# Nanobody substitutions at an interface with phosphoglycolate phosphatase

The target is phosphoglycolate phosphatase: MPEFHAVLFDFFGTLTRSVQRGAAHRSTAELLGCPVEALAAVLDRSYYQRASGLFGDAESTLRWVCDQAGVSPPESALRAAVLSRHRAVRADTRLRDEAVPVLTALRRRGLGTGLVSDCTHELPAFLPQLAVDPLLDVRVFSVEVGRCKPDPALYLAACQRLGLAPANCLYVGDGGSRELTGATRVGLTAVRLAAPDLAEHMVFDAEPDWTGPVLRSLTEVLDLVDPAAVPA

The starting nanobody, numbered sequentially along its chain, is: EVQLVESGGGLVQPGGSLRLSCVGSGRIFRTFRMGWYRQAPGQEPEFLARINIVGNPKYADSVKGRFTISRDLAKSTVYLQMDYLKPEDTAVYYCNAYNTATKEDAWGQGTQVTVSS

Folding the sequences together gives this model.
């Protein structure tokens, strides 16, 4: 019988609503001197290299992207584009209404809470501004670890920082980056979030063949964890 | 749409054991909490045990320690192992599948358990 002492969450599409690139990315492309379609194409095919931090910091990463797009902007335009990209990714990001209530309820029950995200440099920079941040005990970002899901390193880092065995952790994600398979292989119990809005969610390397447990709302997480020691 | 078929009921002596099975359709355990209830004639249905989609069981106090719920995901089957049976356990036993998000609620046809000398 699994006894959960913590819940780990994916971020994009799980704690947030469906994510797609919005209009603000056009401003980034303009600063770089390339068509927005060319920028998007490089970003799409390089996601895991960028999310693993392969090219260094945000500026060095965007410089590499420009090289792939065939442009060489001045340094001042490149630095402005780093900020523009930060704002664009932030603008694409909306927390689910239930995210704060669910995290609050988990903490009230004495469960650990964690974030395990494949992400580029923008998320670590803006997460402290979000209402979920003070409700997270641990935060693991692929760009800082140097590995992406489904690599064990992200899951193990989260469990280690919580002081818990993987078997005592529940993992919740929408299925991007084969994250549910990755969590299961490490020994976590994984559940997919299949919320109605996720049909339009921008996801890389999805898991359409997931046969394990599925939720339609984050609030259902509360039904899965044992309230064994919930005092009145 | 969801179909549940119970089996394993019958006549057993007091102190005996019985294992009930419930075969569900498709990938039922993916989204449905599974449970066992019983109903004796003229009584309200009584909750016995349930197992959620991640495998955590809960039991009614009246059967805790004697009954065990389990499942076999590959066979789409949930079980109720009943030990130390008493005449008071005589009832029709029902398998239930419930999805808390959609409120979908499905029941099997029931299987008779009779505990008598």
């Amino acid at each position: 019988m699994p006894e959960f002492h913590a819940v780990l969450f994916d971020f994009f599409g799980t704690l947030t609503r469906s994510v797609q690139r919005g209009a603000a990315h056009r401003s980034t492309a303009e600063l770089l001197g390339c068509p927005v379609e060319a920028l998007a194409a490089v970003l799409d095919r390089s996601y895991y290299q960028r999310a693993s931090g392969l090219f260094g910091d945000a500026e060095s990463t965007l410089r590499w992207v420009c090289d792939q797009a065939g442009v060489s902007p001045p340094e001042s335009a490149l630095r402005a584009a780093v900020l523009s990209r930060h704002r664009a990714v932030r603008a694409d990001t909306r927390l689910r209404d239930e995210a704060v209530p669910v995290l609050t309820a988990l903490r009230r029950r004495g469960l650990g809470t964690g974030l395990v995200s494949d992400c580029t440099h923008e998320l670590p920079a803006f997460l402290p501004q979000l209402a979920v941040d003070p409700l997270l005990d641990v935060r693991v970002f692929s760009v800082e670890v140097g590995r992406c899901k489904p690599d064990p390193a992200l899951y193990l880092a989260a469990c280690q920082r919580l002081g818990l065995a993987p078997a005592n952790c529940l993992y919740v994600g929408d299925g991007g980056s084969r994250e549910l398979t990755g969590a299961t292989r490490v020994g976590l119990t994984a559940v997919r979030l299949a919320a109605p809005d996720l049909a339009e969610h921008m996801v890389f390397d999805a898991e359409p063949d997931w046969t394990g447990p599925v939720l339609r709302s984050l609030t259902e997480v509360l039904d899965l964890v044992d309230p064994a020691a919930v005092p009145a | 749409e969801v179909q549940l078929v119970e089996s394993g009921g019958g006549l057993v002596q007091p102190g005996g054991s019985l294992r009930l099975s419930c075969v569900g359709s498709g990938r039922i355990f993916r989204t449905f909490r599974m449970g066992w209830y019983r109903q004796a004639p003229g009584q309200e249905p009584e909750f016995l045990a349930r197992i959620n989609i991640v495998g955590n069981p809960k039991y009614a106090d009246s059967v805790k320690g004697r009954f065990t719920i389990s499942r076999d995901l590959a066979k789409s089957t949930v079980y109720l192992q009943m030990d130390y049976l008493k005449p008071e356990d005589t009832a029709v036993y029902y398998c239930n599948a419930y999805n808390t998000a959609t409120k979908e609620d499905a029941w099997g046809q029931g299987t008779q358990v009779t505990v008598s000398s």

All structures and binding outcomes here are computational estimates, and none has been measured.

## The CDR1 and CDR2 loops

Carrying V54G, the binder is predicted to attach less firmly than the starting design, which remains the baseline. In CDR2, V54 rests against target F4, T189, P213 and L224, a largely nonpolar patch. Glycine has no side chain to fill this space, which probably explains why the candidate has no reliable pose.

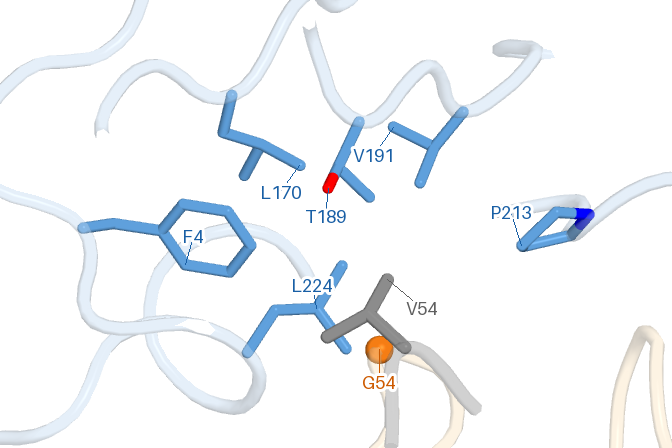
V54G overlaid on the baseline pose near target F4, T189, P213 and L224, with the old side chain gray, the new orange and target residues blue. The close-ups each come from a single predicted structure, whose polar contacts are dashed; the text goes by what most predictions agree on, which may be fewer bonds.

Applied to this binder, R27M+N52D is predicted to be detrimental. Binder R27 in CDR1 only grazes target W210 and T211, as N52 in CDR2 does target D223 and L224. Placing an aspartate near target D223 may cause repulsion, but the candidate cannot be placed confidently and the substitutions cannot be separated.

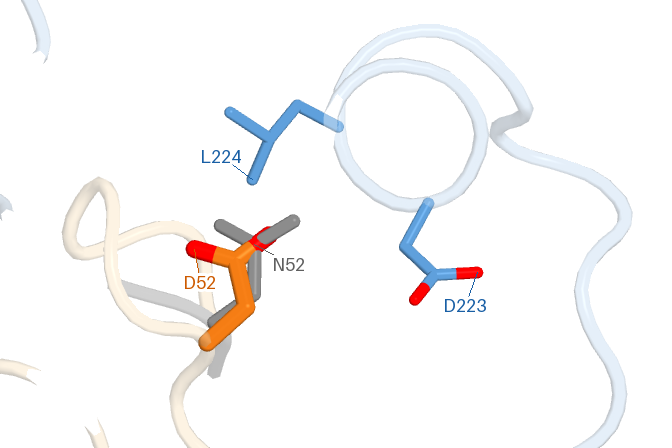
N52D beside target D223 and L224.

If R30M+I53M+K58V is made, binding is likely to be poorer. Binder R30 hydrogen-bonds to the backbone of target W210 and pairs backbone to backbone with V214. Binder I53 lies against target P213 and L224, while K58 just reaches P227. Methionine lacks both arginine's side-chain donors and isoleucine's branched shape, and either loss could underlie the uncertain pose.

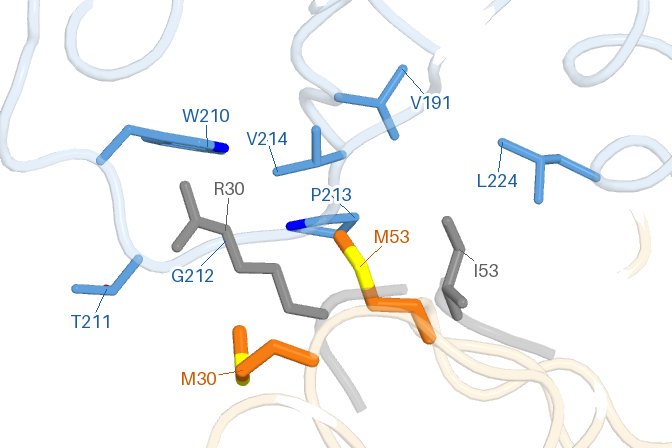
I53M and R30M overlaid on the baseline pose, with target W210 to V214 and L224.

For N52F+I53V, modelled binding is weaker than that of the baseline. Phenylalanine adds a bulky ring near target D223, and valine shortens the side chain that meets target P213 and L224. No dependable pose emerges, so crowding and lost packing both remain possible causes.

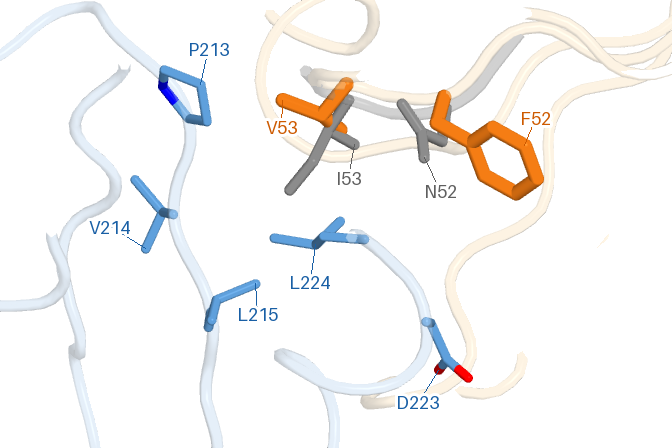
I53V and N52F overlaid on the baseline pose near target P213, D223 and L224.

## CDR3 and its neighbouring loops

The binder with T102M is predicted to outbind the baseline. T102, in CDR3, makes no lasting contact, whereas M102 lies against target R216. The longer, flexible side chain plausibly reaches nonpolar parts of the arginine that threonine cannot. Binder T31 also gains contact with target V214, and T102M is carried forward.

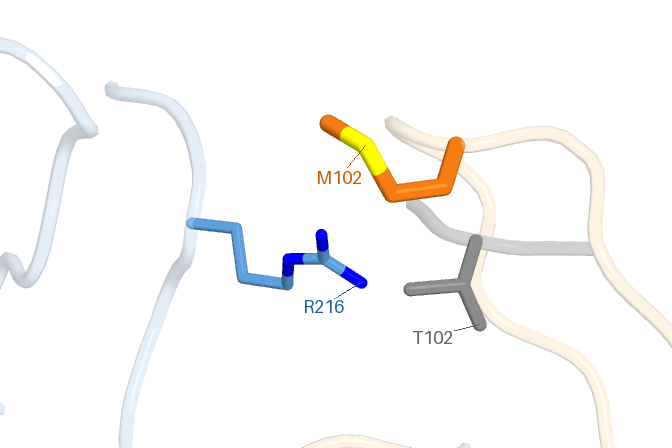
T102M beside target R216.

With R30F+P57R+K58S, computed binding worsens sharply. In the new baseline, R30 hydrogen-bonds to the backbone of target W210 and T211, K58 touches target D226, and P57 has no persistent partner. Phenylalanine cannot supply those side-chain hydrogen bonds, a plausible reason for the unresolved pose, though the CDR2 changes may contribute.

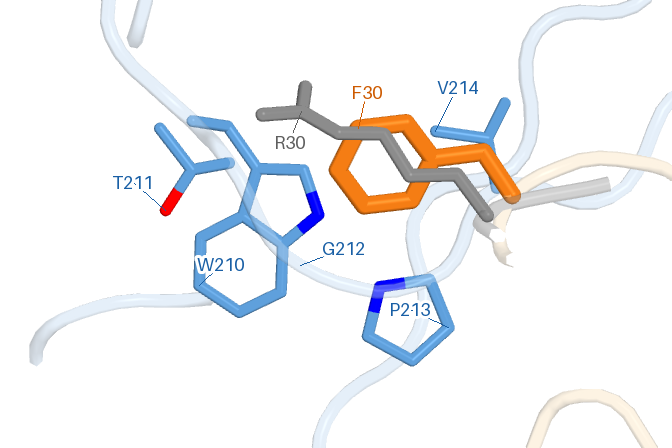
R30F overlaid on the baseline pose along target W210 to V214.

Carrying T31Q+T100Y, the binder is expected to attach far less firmly. Binder T31 sits against target V214, and T100 both touches and hydrogen-bonds to target D223. Each replacement is larger and may disturb a close fit, but without a credible pose neither can be singled out.

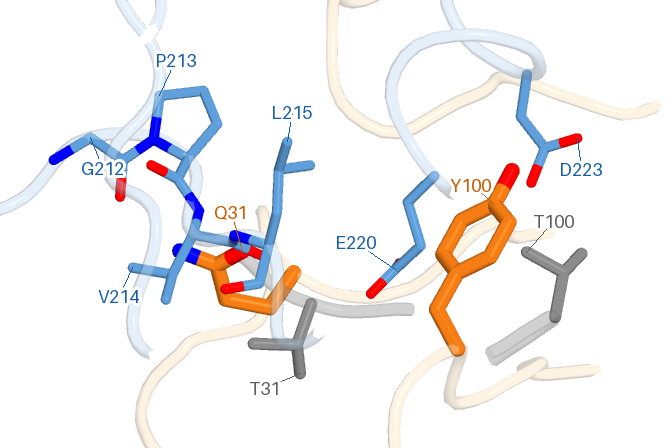
T100Y and T31Q overlaid on the baseline pose near target V214, E220 and D223.

Applied alone, T100R is predicted to be detrimental. The threonine's hydrogen bond and packing with target D223 give way to a salt bridge, and binder N99 gains a hydrogen bond to target E220. Arginine seems suited to this acidic helix, so the contacts do not readily explain the decline.

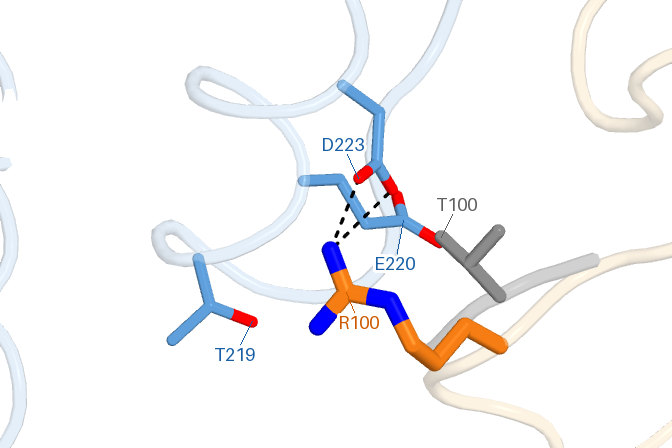
T100R near target T219, E220 and D223.

If R27F is made, binding is likely to be much poorer. Binder R27 only skims target W210 and T211, yet phenylalanine leaves the complex without a reliable pose. Such light contact does not account for the size of the loss; an effect on CDR1 shape or charge is possible.

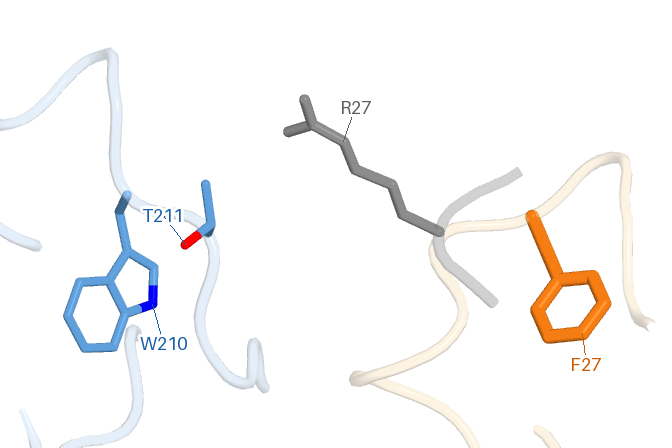
R27F overlaid on the baseline pose beside target W210 and T211.

For R30K+P57V, modelled binding is far weaker than that of the baseline, and the pose is uncertain. Lysine keeps the charge of binder R30 but lacks the broad guanidinium group available to the backbone of target W210 and T211. Charge alone may therefore be insufficient, although replacing binder P57, which has no stable contact, could also reshape CDR2.

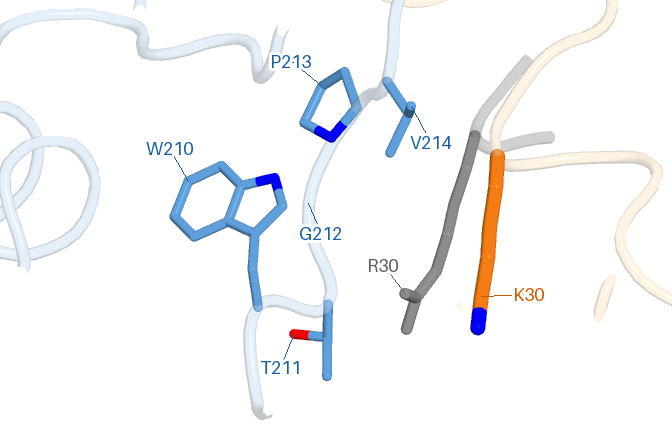
R30K overlaid on the baseline pose along target W210 to V214.

The binder with I53T is predicted to fall far short of the baseline. Threonine shrinks the side chain and brings a hydroxyl toward nonpolar target P213 and L224, and no convincing pose remains. Together with the earlier methionine and valine candidates, this isolated change suggests that the site favors isoleucine's size and shape as well as its hydrophobicity.

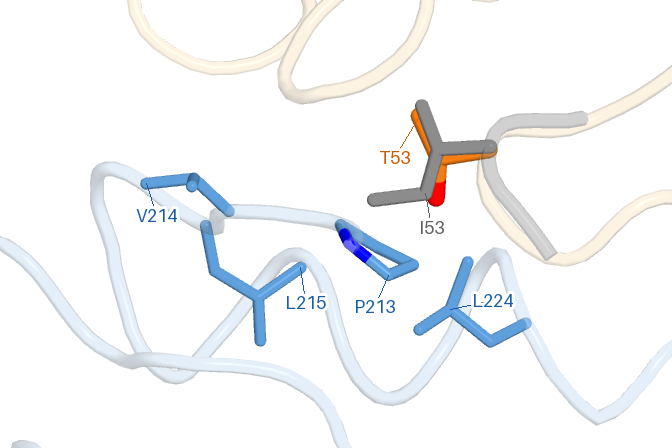
I53T overlaid on the baseline pose near target P213 and L224.

With T100R+A101T, computed binding improves. Binder R100 again forms a salt bridge with target D223. Where A101 touches only target E220, T101 hydrogen-bonds to it and also packs against target R216 and S217. Further away, binder K58 gains a hydrogen bond to the backbone of target A229. Since T100R alone is unfavorable on the same baseline, A101T makes the difference in this pair, probably by combining a hydroxyl with extra packing surface. Both substitutions are carried forward.

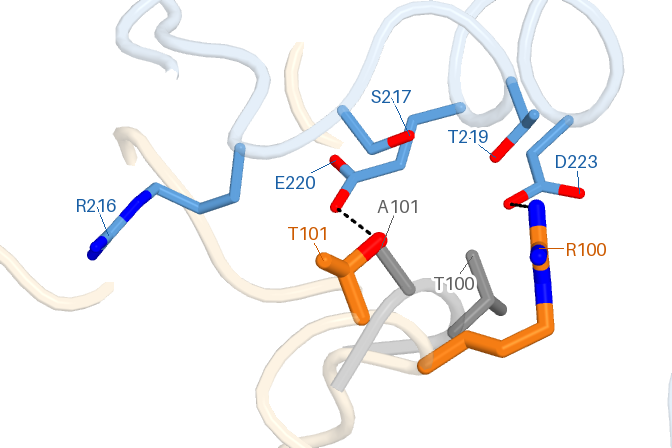
A101T and T100R near target R216, S217, E220 and D223.

## CDR2 and the target's chain ends

Carrying N56T+K58I+Y59W, the binder is expected to attach more firmly. Binder N56 touches target M1, while T56 reaches both M1 and P227. Binder K58 hydrogen-bonds to the backbone of target P227 and A229; I58 instead makes nonpolar contact with P227 and A228. Neither residue at binder position 59 engages the target consistently. Binder R50 gains hydrogen bonds to the backbone of target P227 and V230, suggesting a closer fit to the C-terminal tail. This candidate does not separate the substitutions, and all three enter the baseline.

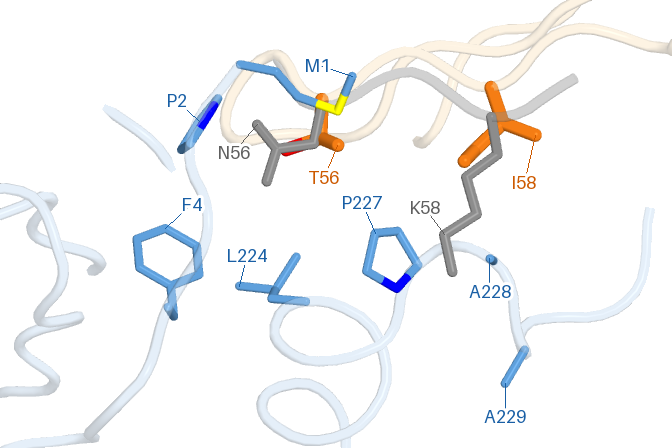
K58I and N56T near target M1, P227, A228 and A229.

Applied to this binder, R50N+N52P+T56S is predicted to be strongly detrimental. Asparagine is probably too short to reproduce R50's hydrogen bonds to the target tail. Proline constrains the backbone where N52 meets target L224, and serine lacks the methyl group T56 can offer target M1 and P227. Any of these could explain the lack of a trustworthy pose.

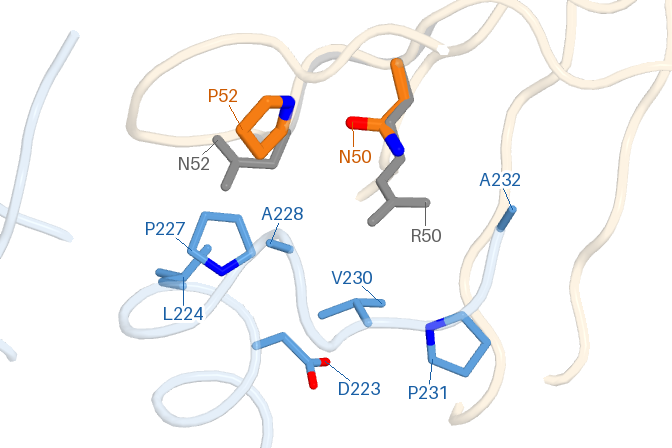
R50N and N52P overlaid on the baseline pose near target L224, P227 and V230.

If R27N+R50F+T101V is made, binding is likely to be much poorer. Binder N27 loses the arginine's faint contact with target W210. Binder F50 touches target P227 but cannot keep R50's hydrogen bonds, and V101 rests on target T219 and E220 without the hydroxyl that bonds to E220. Elsewhere, binder T31 leaves target V214, I58 leaves A228, and R33 loses its hydrogen bond to the P231 backbone. New contacts, from binder F47 to target V230, N99 to E220 and a salt bridge from E104 to R216, apparently do not compensate.

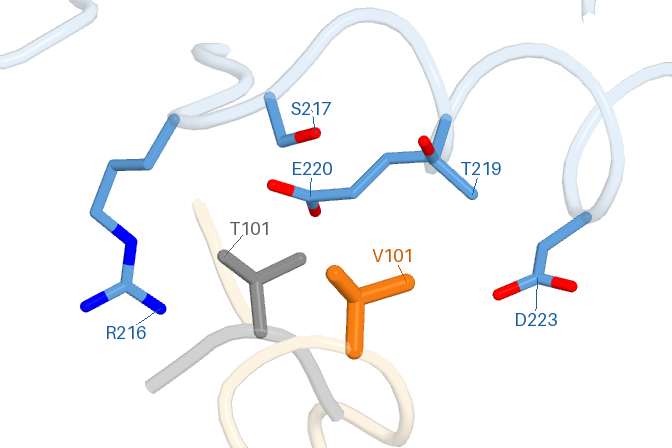
T101V near target R216, S217, T219 and E220.

For T56N+I58K, which restores two starting residues, modelled binding is weaker than that of the baseline. Binder N56 trades packing on target M1 and P227 for a hydrogen bond to the P2 backbone, and K58 keeps no regular contact. Binder R33 and R50 lose their hydrogen bonds to target P231 and V230 respectively, suggesting a looser hold on the tail.

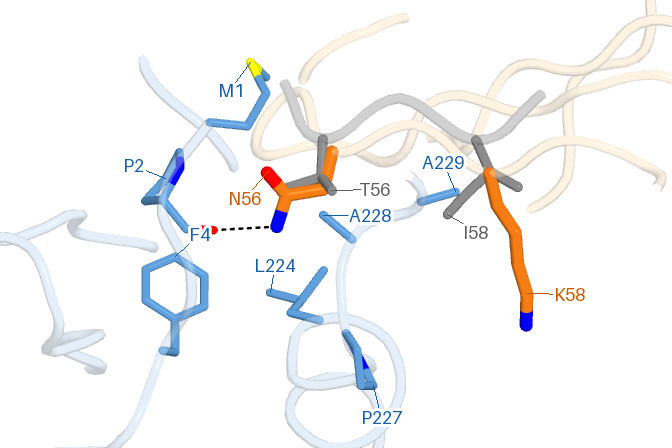
T56N and I58K near target M1, P2, P227 and A228.

The binder with T56N alone is predicted to underperform the baseline by a wide margin. N56 again bonds to the backbone of target P2 in place of packing on M1 and P227, while binder R33 loses its bond to target P231 and R50 its bond to P227. Threonine thus appears to support the neighbouring contacts with the tail. The loss is milder when I58K accompanies it, which the contacts do not explain, so I58 has no demonstrated benefit of its own.

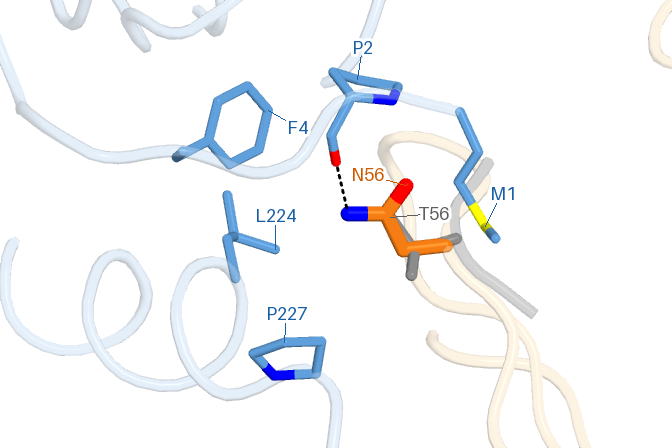
T56N near target M1, P2 and P227.

## What the target asks of a binder

The best design carries N56T+K58I+Y59W+T100R+A101T+T102M. It has a confidently modelled interface and is predicted to bind far better than the starting nanobody.

Its sequence is: EVQLVESGGGLVQPGGSLRLSCVGSGRIFRTFRMGWYRQAPGQEPEFLARINIVGTPIWADSVKGRFTISRDLAKSTVYLQMDYLKPEDTAVYYCNAYNRTMKEDAWGQGTQVTVSS

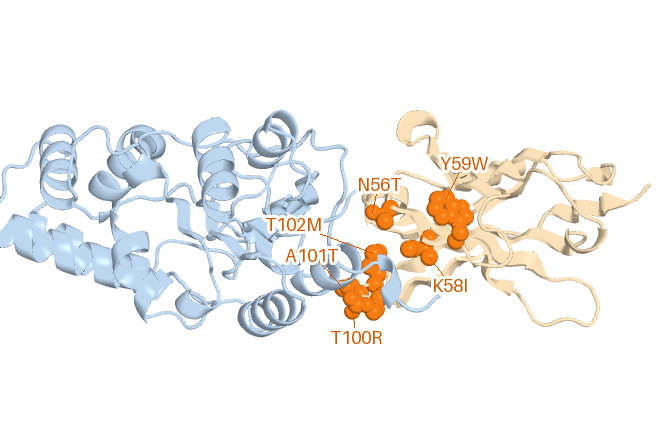
The final complex, with the target pale blue, the binder pale orange and side chains that differ from the start as orange spheres.

The predictions favor branched nonpolar side chains, binder I53 and V54, on the target patch around P213 and L224. On either side, they favor arginines that can hydrogen-bond to exposed backbone: binder R30 at the target's W210 to G212 loop, despite the like charge of nearby target R192, and R50, with R33, along the tail. Positions 30 and 50 are changed only in combinations, and 33 not at all, so this preference is less certain.

Binder position 56 favors a compact threonine between target M1 and P227. In CDR3, the predictions favor threonine at 101 to pack and hydrogen-bond at target E220, and methionine at 102 to reach target R216. Binder R100, facing target D223, is supported only in company with T101.

The changes to avoid are smaller or more polar residues at binder positions 53 and 54, asparagine at 56 in the final context, and phenylalanine at 27. A new salt bridge or hydrogen bond does not by itself secure better predicted binding, particularly when it replaces close packing.